Researcher: What is the target, and where does the binder sit?

Modeller: It is a MarR family transcriptional regulator from Bacillota, possibly just one domain. The site is mostly helical, with hydrophobic patches bordered by charged loops. The structures and effects described here are unverified predictions from a structural model.

Researcher: The target sequence is MAEKQLEVLLRQFKELTRVYRDAVSHSGVSENVFWIWYSLILFDDEYSQQDLSNTWSLAKQTVNNIITQMVHNHYVILELVPDSRNRKIIRLTDRGRQYGASIVKPIFEAEKRVLQRIDPGELVACTTALTKFTSILKEEIDEG

The starting binder sequence is NSPPYGGVSFLYILITLQKAQTMKTKEEQERMIRRLDRNIKYYEEEGDPNLAEIVKLLKEVVEEIFKEQN

Backbone model:
Amino acid sequence: MAEKQLEVLLRQFKELTRVYRDAVSHSGVSENVFWIWYSLILFDDEYSQQDLSNTWSLAKQTVNNIITQMVHNHYVILELVPDSRNRKIIRLTDRGRQYGASIVKPIFEAEKRVLQRIDPGELVACTTALTKFTSILKEEIDEG
Amino acid sequence: NSPPYGGVSFLYILITLQKAQTMKTKEEQERMIRRLDRNIKYYEEEGDPNLAEIVKLLKEVVEEIFKEQN
Repeated sequence: MAEKQLEVLLRQFKELTRVYRDAVSHSGVSENVFWIWYSLILFDDEYSQQDLSNTWSLAKQTVNNIITQMVHNHYVILELVPDSRNRKIIRLTDRGRQYGASIVKPIFEAEKRVLQRIDPGELVACTTALTKFTSILKEEIDEG
Repeated sequence: NSPPYGGVSFLYILITLQKAQTMKTKEEQERMIRRLDRNIKYYEEEGDPNLAEIVKLLKEVVEEIFKEQN
């Protein structure tokens, strides 16, 4: 029984990935560029380049190339965090916020409509369980 | 201005939980809690009770994650 439910979970995760990939293909930018915009718009002033690389499993050079182009186009600036890690946070300009929002808006609005049709308790339980599963799986794989 | 265009989303929840797992300093943790509180207030004032409830539940999970780390 538990093994069957794991198969269902993995299959549903693949289907969710396909739904997002198809939607992103209509955004007018590459998939990597889209998810960087998604993150910057969603989490305003909370991302470094390393955070983006880790979150989306993107090579650091790939992230750097995209962010450098965004700096050149005046969409973002890089601010050094006084936190003494020598980290730079990516900060949206007003121009970048307007442009980035236009790219991600169709998907954000669709997501909002979905969330208004799902029970909050079920949604948060689902995402919490997925997060625990991912963390435990990583530990078990690393231990092995 | 209003919250970012995306506001609360499925991926917002997952990414928030992922980031919470790695936040070690009290300053980072408090900043995240303040962001969640602002989002709750925003959705309550906008009359969006489903989204407000989602963020309230998310905050409870995030607080438990932080408690286990400290």

Substitutions are in the binder, and each candidate is compared with the parent sequence, the best so far. Tell me if arginine in place of Gln21, glycine in place of Asn50 and tyrosine in place of Leu57 compromise binding.

Modeller: Yes, predicted binding suffers. In binder helix 3, glycine loses Asn50's hydrogen bonds to the backbone of target Leu115 and Ile118. Tyr57 adds contact with target Gly121, while Arg21 only grazes the target. The lost bonds may matter, but no substitution is isolated.

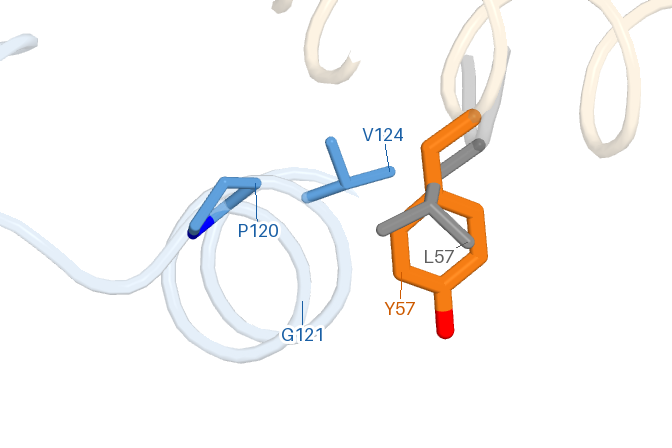
Tyrosine in place of Leu57 by target Pro120, Gly121 and Val124, with the old side chain gray, the new one orange and target residues blue. Each close-up shows one of several predicted models, with close polar atoms joined by dashes; the text counts only contacts that most of the models share.

Researcher: Is tryptophan in place of Tyr5 bad news for binding?

Modeller: It is predicted to be neither good nor bad. This loop residue keeps target Phe108 and trades Ala101 for Ile41, Val104 and Lys105. Either aromatic ring seems to suit this largely greasy patch.

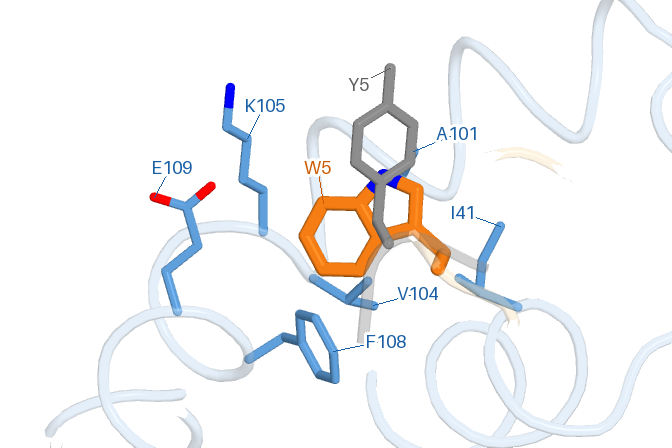
Tryptophan in place of Tyr5, with target Ile41, Ala101, Val104, Lys105 and Phe108.

Researcher: How should phenylalanine in place of Leu17 rank?

Modeller: Below the parent sequence in predicted binding. The ring, in helix 1, keeps target Thr127 and Thr131 and adds Thr128, but binder Ile15 loses target Thr55. Extra bulk may shift the helix.

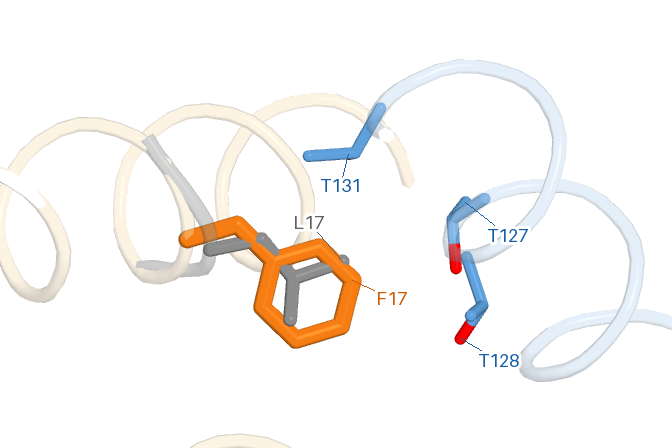
Phenylalanine in place of Leu17, with target Thr127, Thr128 and Thr131.

Researcher: Evaluate aspartate in place of Glu28, tyrosine in place of Asn50 and proline in place of Leu57.

Modeller: This candidate is expected to underperform. Asp28 gains a salt bridge to target Arg87, but Tyr50 exchanges the backbone bonds for a bond to target Gln116, and Pro57 loses target Pro120. Proline may also distort helix 3, though the blame cannot be divided.

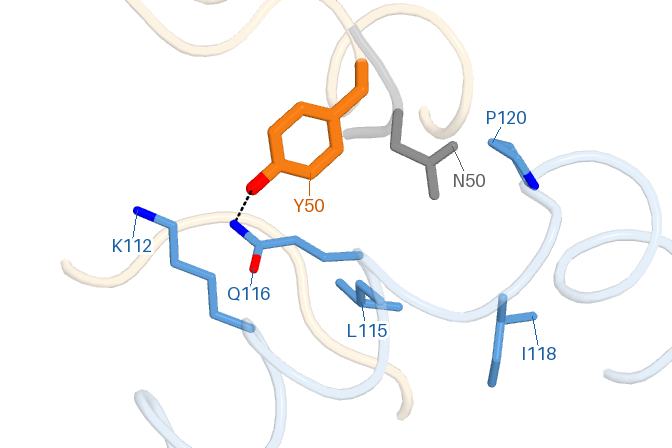
Tyrosine in place of Asn50, with target Leu115, Gln116, Ile118 and Pro120.

Researcher: Do glutamate in place of Gly6, alanine in place of Thr16 and glutamine in place of Asn50 compromise binding?

Modeller: Yes, in the prediction. Yet Gln50 keeps the backbone bonds and adds target Gln116, and Ala16 settles against target Phe43. Glu6 finds no steady partner, and losing glycine might strain its loop, but the cause is unresolved.

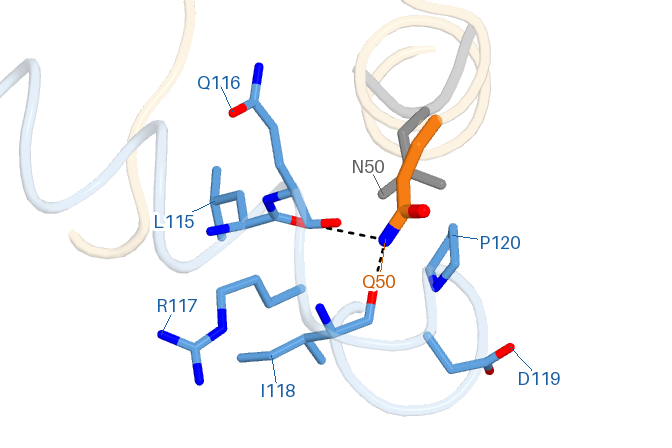
Glutamine in place of Asn50, with target Leu115, Gln116, Ile118 and Pro120.

Researcher: Is glutamine in place of Glu28 bad news?

Modeller: Neither good nor bad, as modelled. Glu28, in helix 2, only brushes target Arg87, and glutamine makes no lasting contact, so this charge seems dispensable.

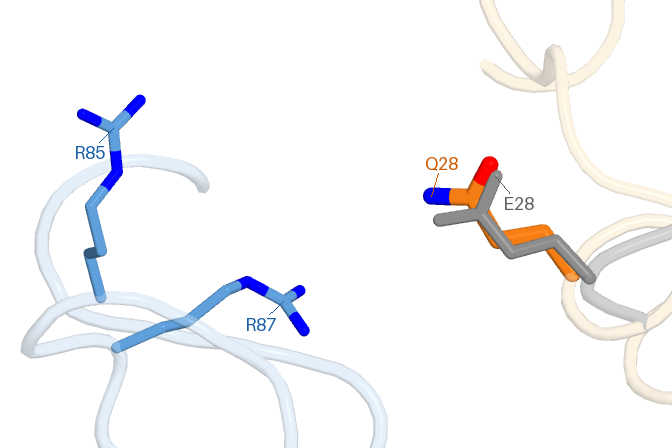
Glutamine in place of Glu28, with target Arg85 and Arg87.

Researcher: Where does glutamine in place of Phe10 rank?

Modeller: Below the parent sequence in computed binding. This helix 1 position keeps target Leu123 and Thr127 but loses Leu16, and binder Lys19 loses its salt bridge to target Glu46. A polar amide probably covers the leucines less well than a ring.

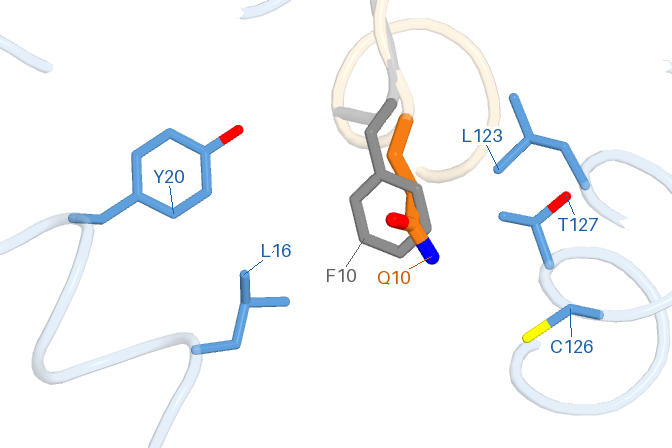
Glutamine in place of Phe10, with target Leu16, Leu123 and Thr127.

Researcher: Evaluate valine in place of Ile54.

Modeller: It is predicted to underperform. Ile54 reaches from helix 3 to target Leu115, Pro120 and Leu123. Valine, one carbon smaller, misses Leu115, suggesting that this hydrophobic patch needs the longer reach.

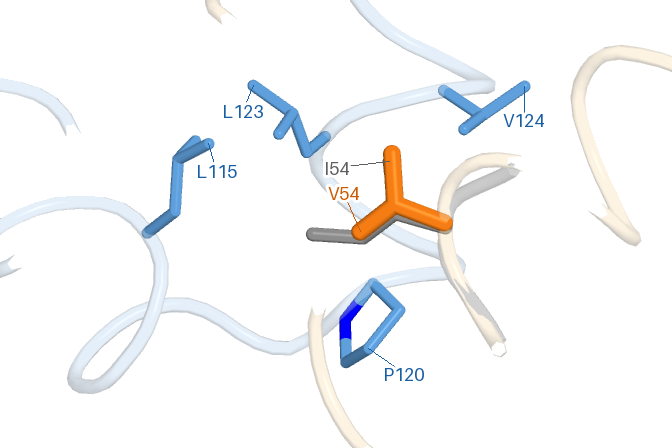
Valine in place of Ile54, with target Leu115, Pro120 and Leu123.

Researcher: Tell me if phenylalanine in place of Lys19 compromises binding.

Modeller: Yes, modelled binding weakens. The helix 1 salt bridge to target Glu46 gives way to ring contact with target Tyr47. That acidic loop appears to prefer a positive partner.

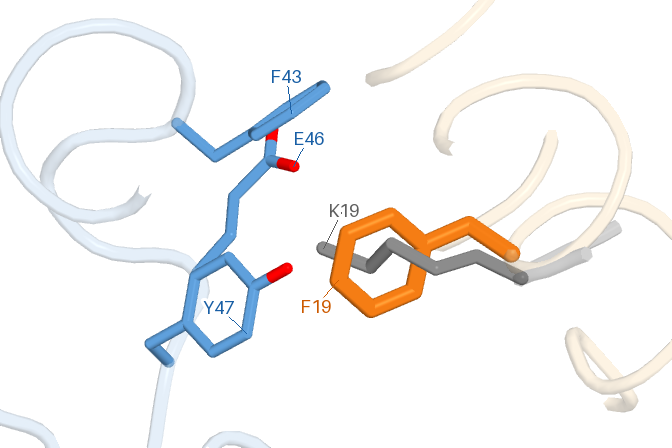
Phenylalanine in place of Lys19, with target Glu46 and Tyr47.

Researcher: Is serine in place of Asn50 bad news?

Modeller: Yes, the prediction is unfavorable. Serine loses the bonds to the backbone of target Leu115 and Ile118 and hardly meets Pro120. Though polar, it is probably too short, and here the substitution stands alone.

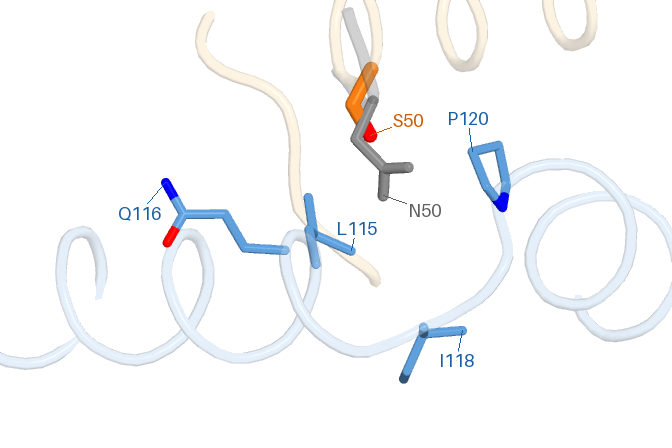
Serine in place of Asn50, with target Leu115, Ile118 and Pro120.

Researcher: How should phenylalanine in place of Tyr12 rank?

Modeller: About level in predicted binding. Both rings lie against target Leu42 and Phe43 from helix 1, so the hydroxyl appears unnecessary.

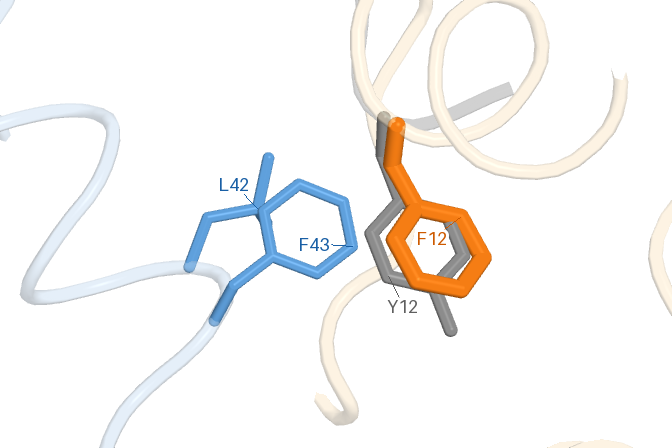
Phenylalanine in place of Tyr12, with target Leu42 and Phe43.

Researcher: Evaluate tyrosine in place of Arg35.

Modeller: It is expected to fall short of the parent sequence. Arg35, in helix 2, rests on target Phe43 and pairs with Glu46. Tyrosine gives up both for a hydrogen bond to the target's Leu42 backbone, and binder Lys19 loses its bridge too. Leaving Glu46 unpaired is a plausible cost.

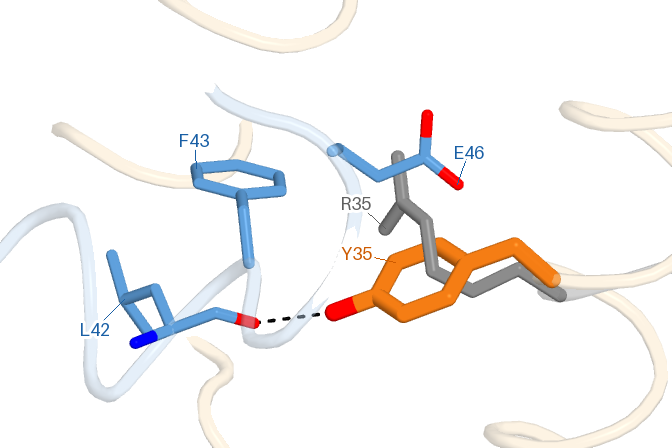
Tyrosine in place of Arg35, with target Leu42, Phe43 and Glu46.

Researcher: Does phenylalanine in place of Val8 compromise binding?

Modeller: No, predicted binding is intact. This loop position now meets target Leu115 more fully, while binder Tyr5 loses target Ala101 and binder Ile15 loses target Thr55. The changes may cancel.

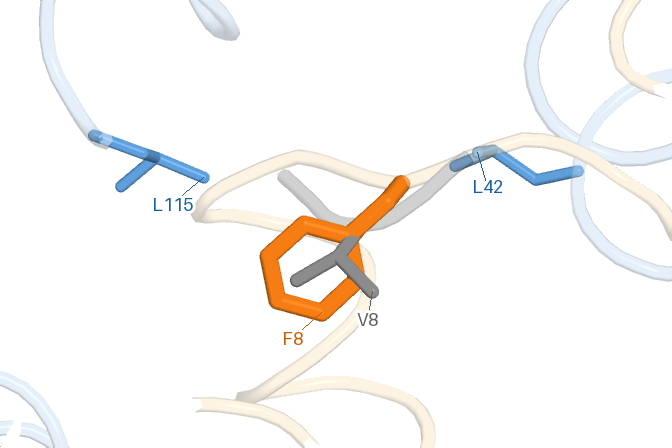
Phenylalanine in place of Val8, with target Leu42 and Leu115.

Researcher: Are alanine in place of Val8, alanine in place of Ser9 and isoleucine in place of Leu58 bad news?

Modeller: Yes, as computed. Binder positions 8 and 58 remain marginal contacts, but Ala9 lacks the hydroxyl that bonds to target Tyr38, and binder Lys19 loses its bridge. Serine's loss is a reasonable suspect, though it is not isolated.

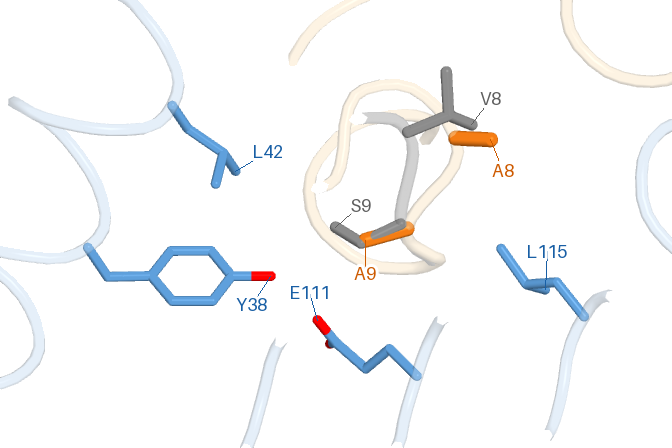
Alanine in place of both Ser9 and Val8, with target Tyr38, Glu111 and Leu115.

Researcher: Where does phenylalanine in place of Asp48 rank?

Modeller: Roughly level in modelled binding. This loop residue loses a salt bridge to target Lys112 and a hydrogen bond to Gln116, leaning against Gln116 instead. Either the new contact compensates or those polar links add little.

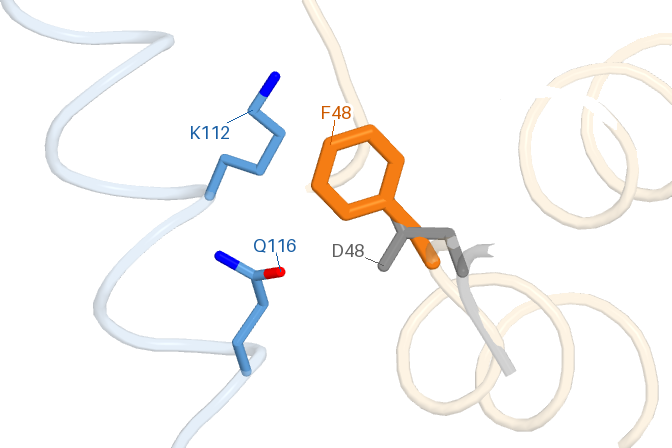
Phenylalanine in place of Asp48, with target Lys112 and Gln116.

Researcher: Evaluate histidine in place of Asn50.

Modeller: It is predicted to outperform the parent sequence and replaces it. Histidine keeps the backbone bonds to target Leu115 and Ile118, stays against Pro120 and adds Gln116. Binder Ser9 also gains target Phe108, and binder Val61 gains target Thr128. The ring may combine hydrogen bonding with a snugger fit. Glutamine makes similar contacts, but its companion substitutions cloud that comparison.

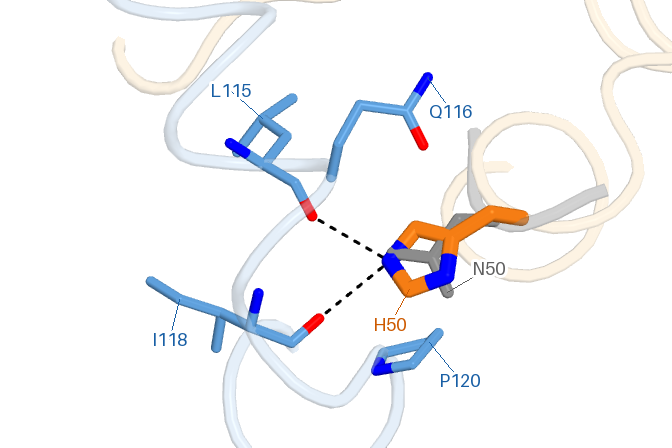
Histidine in place of Asn50, with target Leu115, Gln116, Ile118 and Pro120.

Researcher: Tell me if arginine in place of Lys19 compromises binding.

Modeller: No, predicted binding is about unchanged, so lysine stays. In the new parent sequence, Lys19 only skims target Glu46 and Tyr47. Arginine bridges to Glu46 and Asp51 and lies against Tyr47, but repulsion from nearby target Arg87 may offset that.

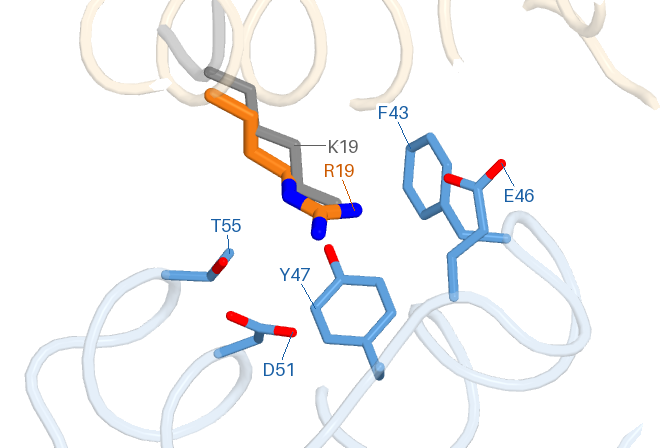
Arginine in place of Lys19, with target Glu46, Tyr47 and Asp51.

Researcher: Are tryptophan in place of Tyr5, glutamine in place of Leu11 and arginine in place of Lys19 bad news?

Modeller: No, they are good news in the prediction, and all carry forward. Trp5 keeps tyrosine's partners, while Arg19 makes its salt bridges and bonds to the backbone of target Glu46. Gln11, in helix 1, retains leucine's contacts with target Tyr20, Trp35 and Tyr38, and gains a backbone hydrogen bond with target Glu111. Trp5 and Arg19 are each neutral alone, which hints at Gln11 or a joint effect without establishing either.

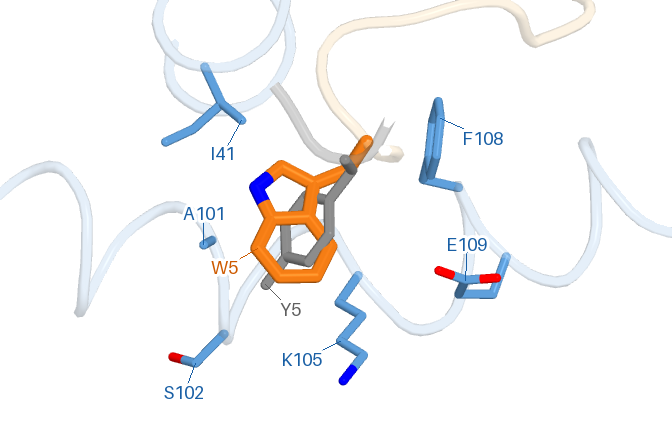
Tryptophan in place of Tyr5, with target Ile41, Ala101, Lys105 and Phe108.

Researcher: How should glycine in place of Tyr12 rank?

Modeller: Above the parent sequence in predicted binding, so it is kept. Tyrosine rests on target Leu42 and Phe43, whereas glycine scarcely reaches them or Tyr38. The contacts do not explain the gain, although removing the ring might let helix 1 settle better.

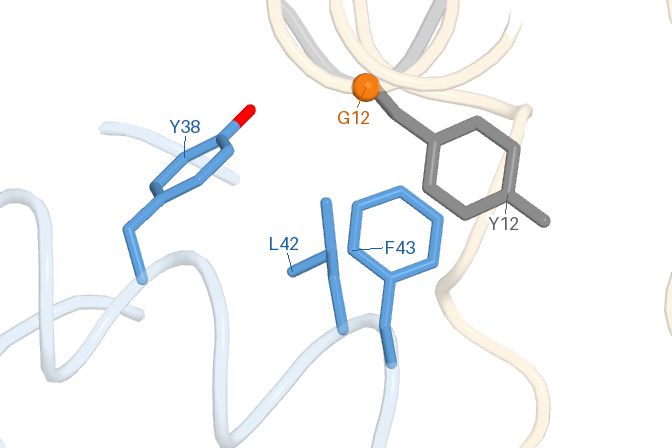
Glycine in place of Tyr12, with target Tyr38, Leu42 and Phe43.

Researcher: Which design is best overall?

Modeller: That last candidate, carrying Trp5, Gln11, Gly12, Arg19 and His50. It is predicted to bind far better than the start, with a confidently modelled interface. Its sequence is NSPPWGGVSFQGILITLQRAQTMKTKEEQERMIRRLDRNIKYYEEEGDPHLAEIVKLLKEVVEEIFKEQN

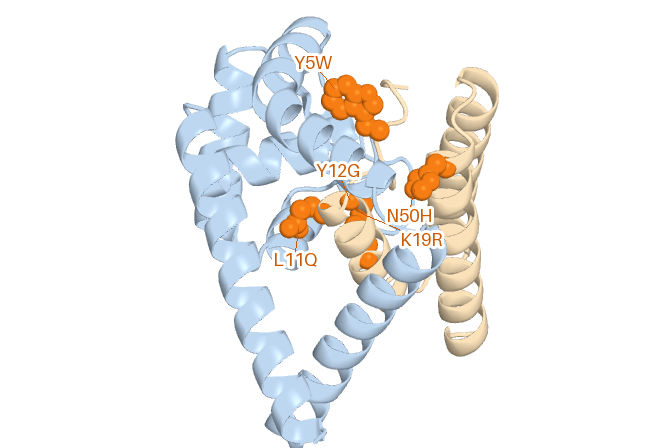
The final complex, with the target pale blue, the binder pale orange and side chains that differ from the start as orange spheres.

Researcher: What does this target want from a binder?

Modeller: The predictions favor hydrophobic side chains of the proper size along the target helix running from Pro120 to Thr131: phenylalanine at binder position 10, leucine at 17 and isoleucine at 54. They favor an aromatic ring at binder position 5 against target Phe108, and histidine at 50 to bond to the backbone of target Leu115 and Ile118.

Near target Glu46, they prefer positive residues at binder positions 19 and 35. Glycine is favored at 12 in the final setting, while serine at 9 and glutamine at 11, both beside target Tyr38, have support only from combined substitutions. Binder positions 8, 28 and 48 look tolerant.

The predictions argue against glutamine at binder position 10, added bulk at 17, shorter side chains at 50 or 54, and aromatics replacing the charges at 19 or 35. Extra contacts alone do not reliably improve predicted binding.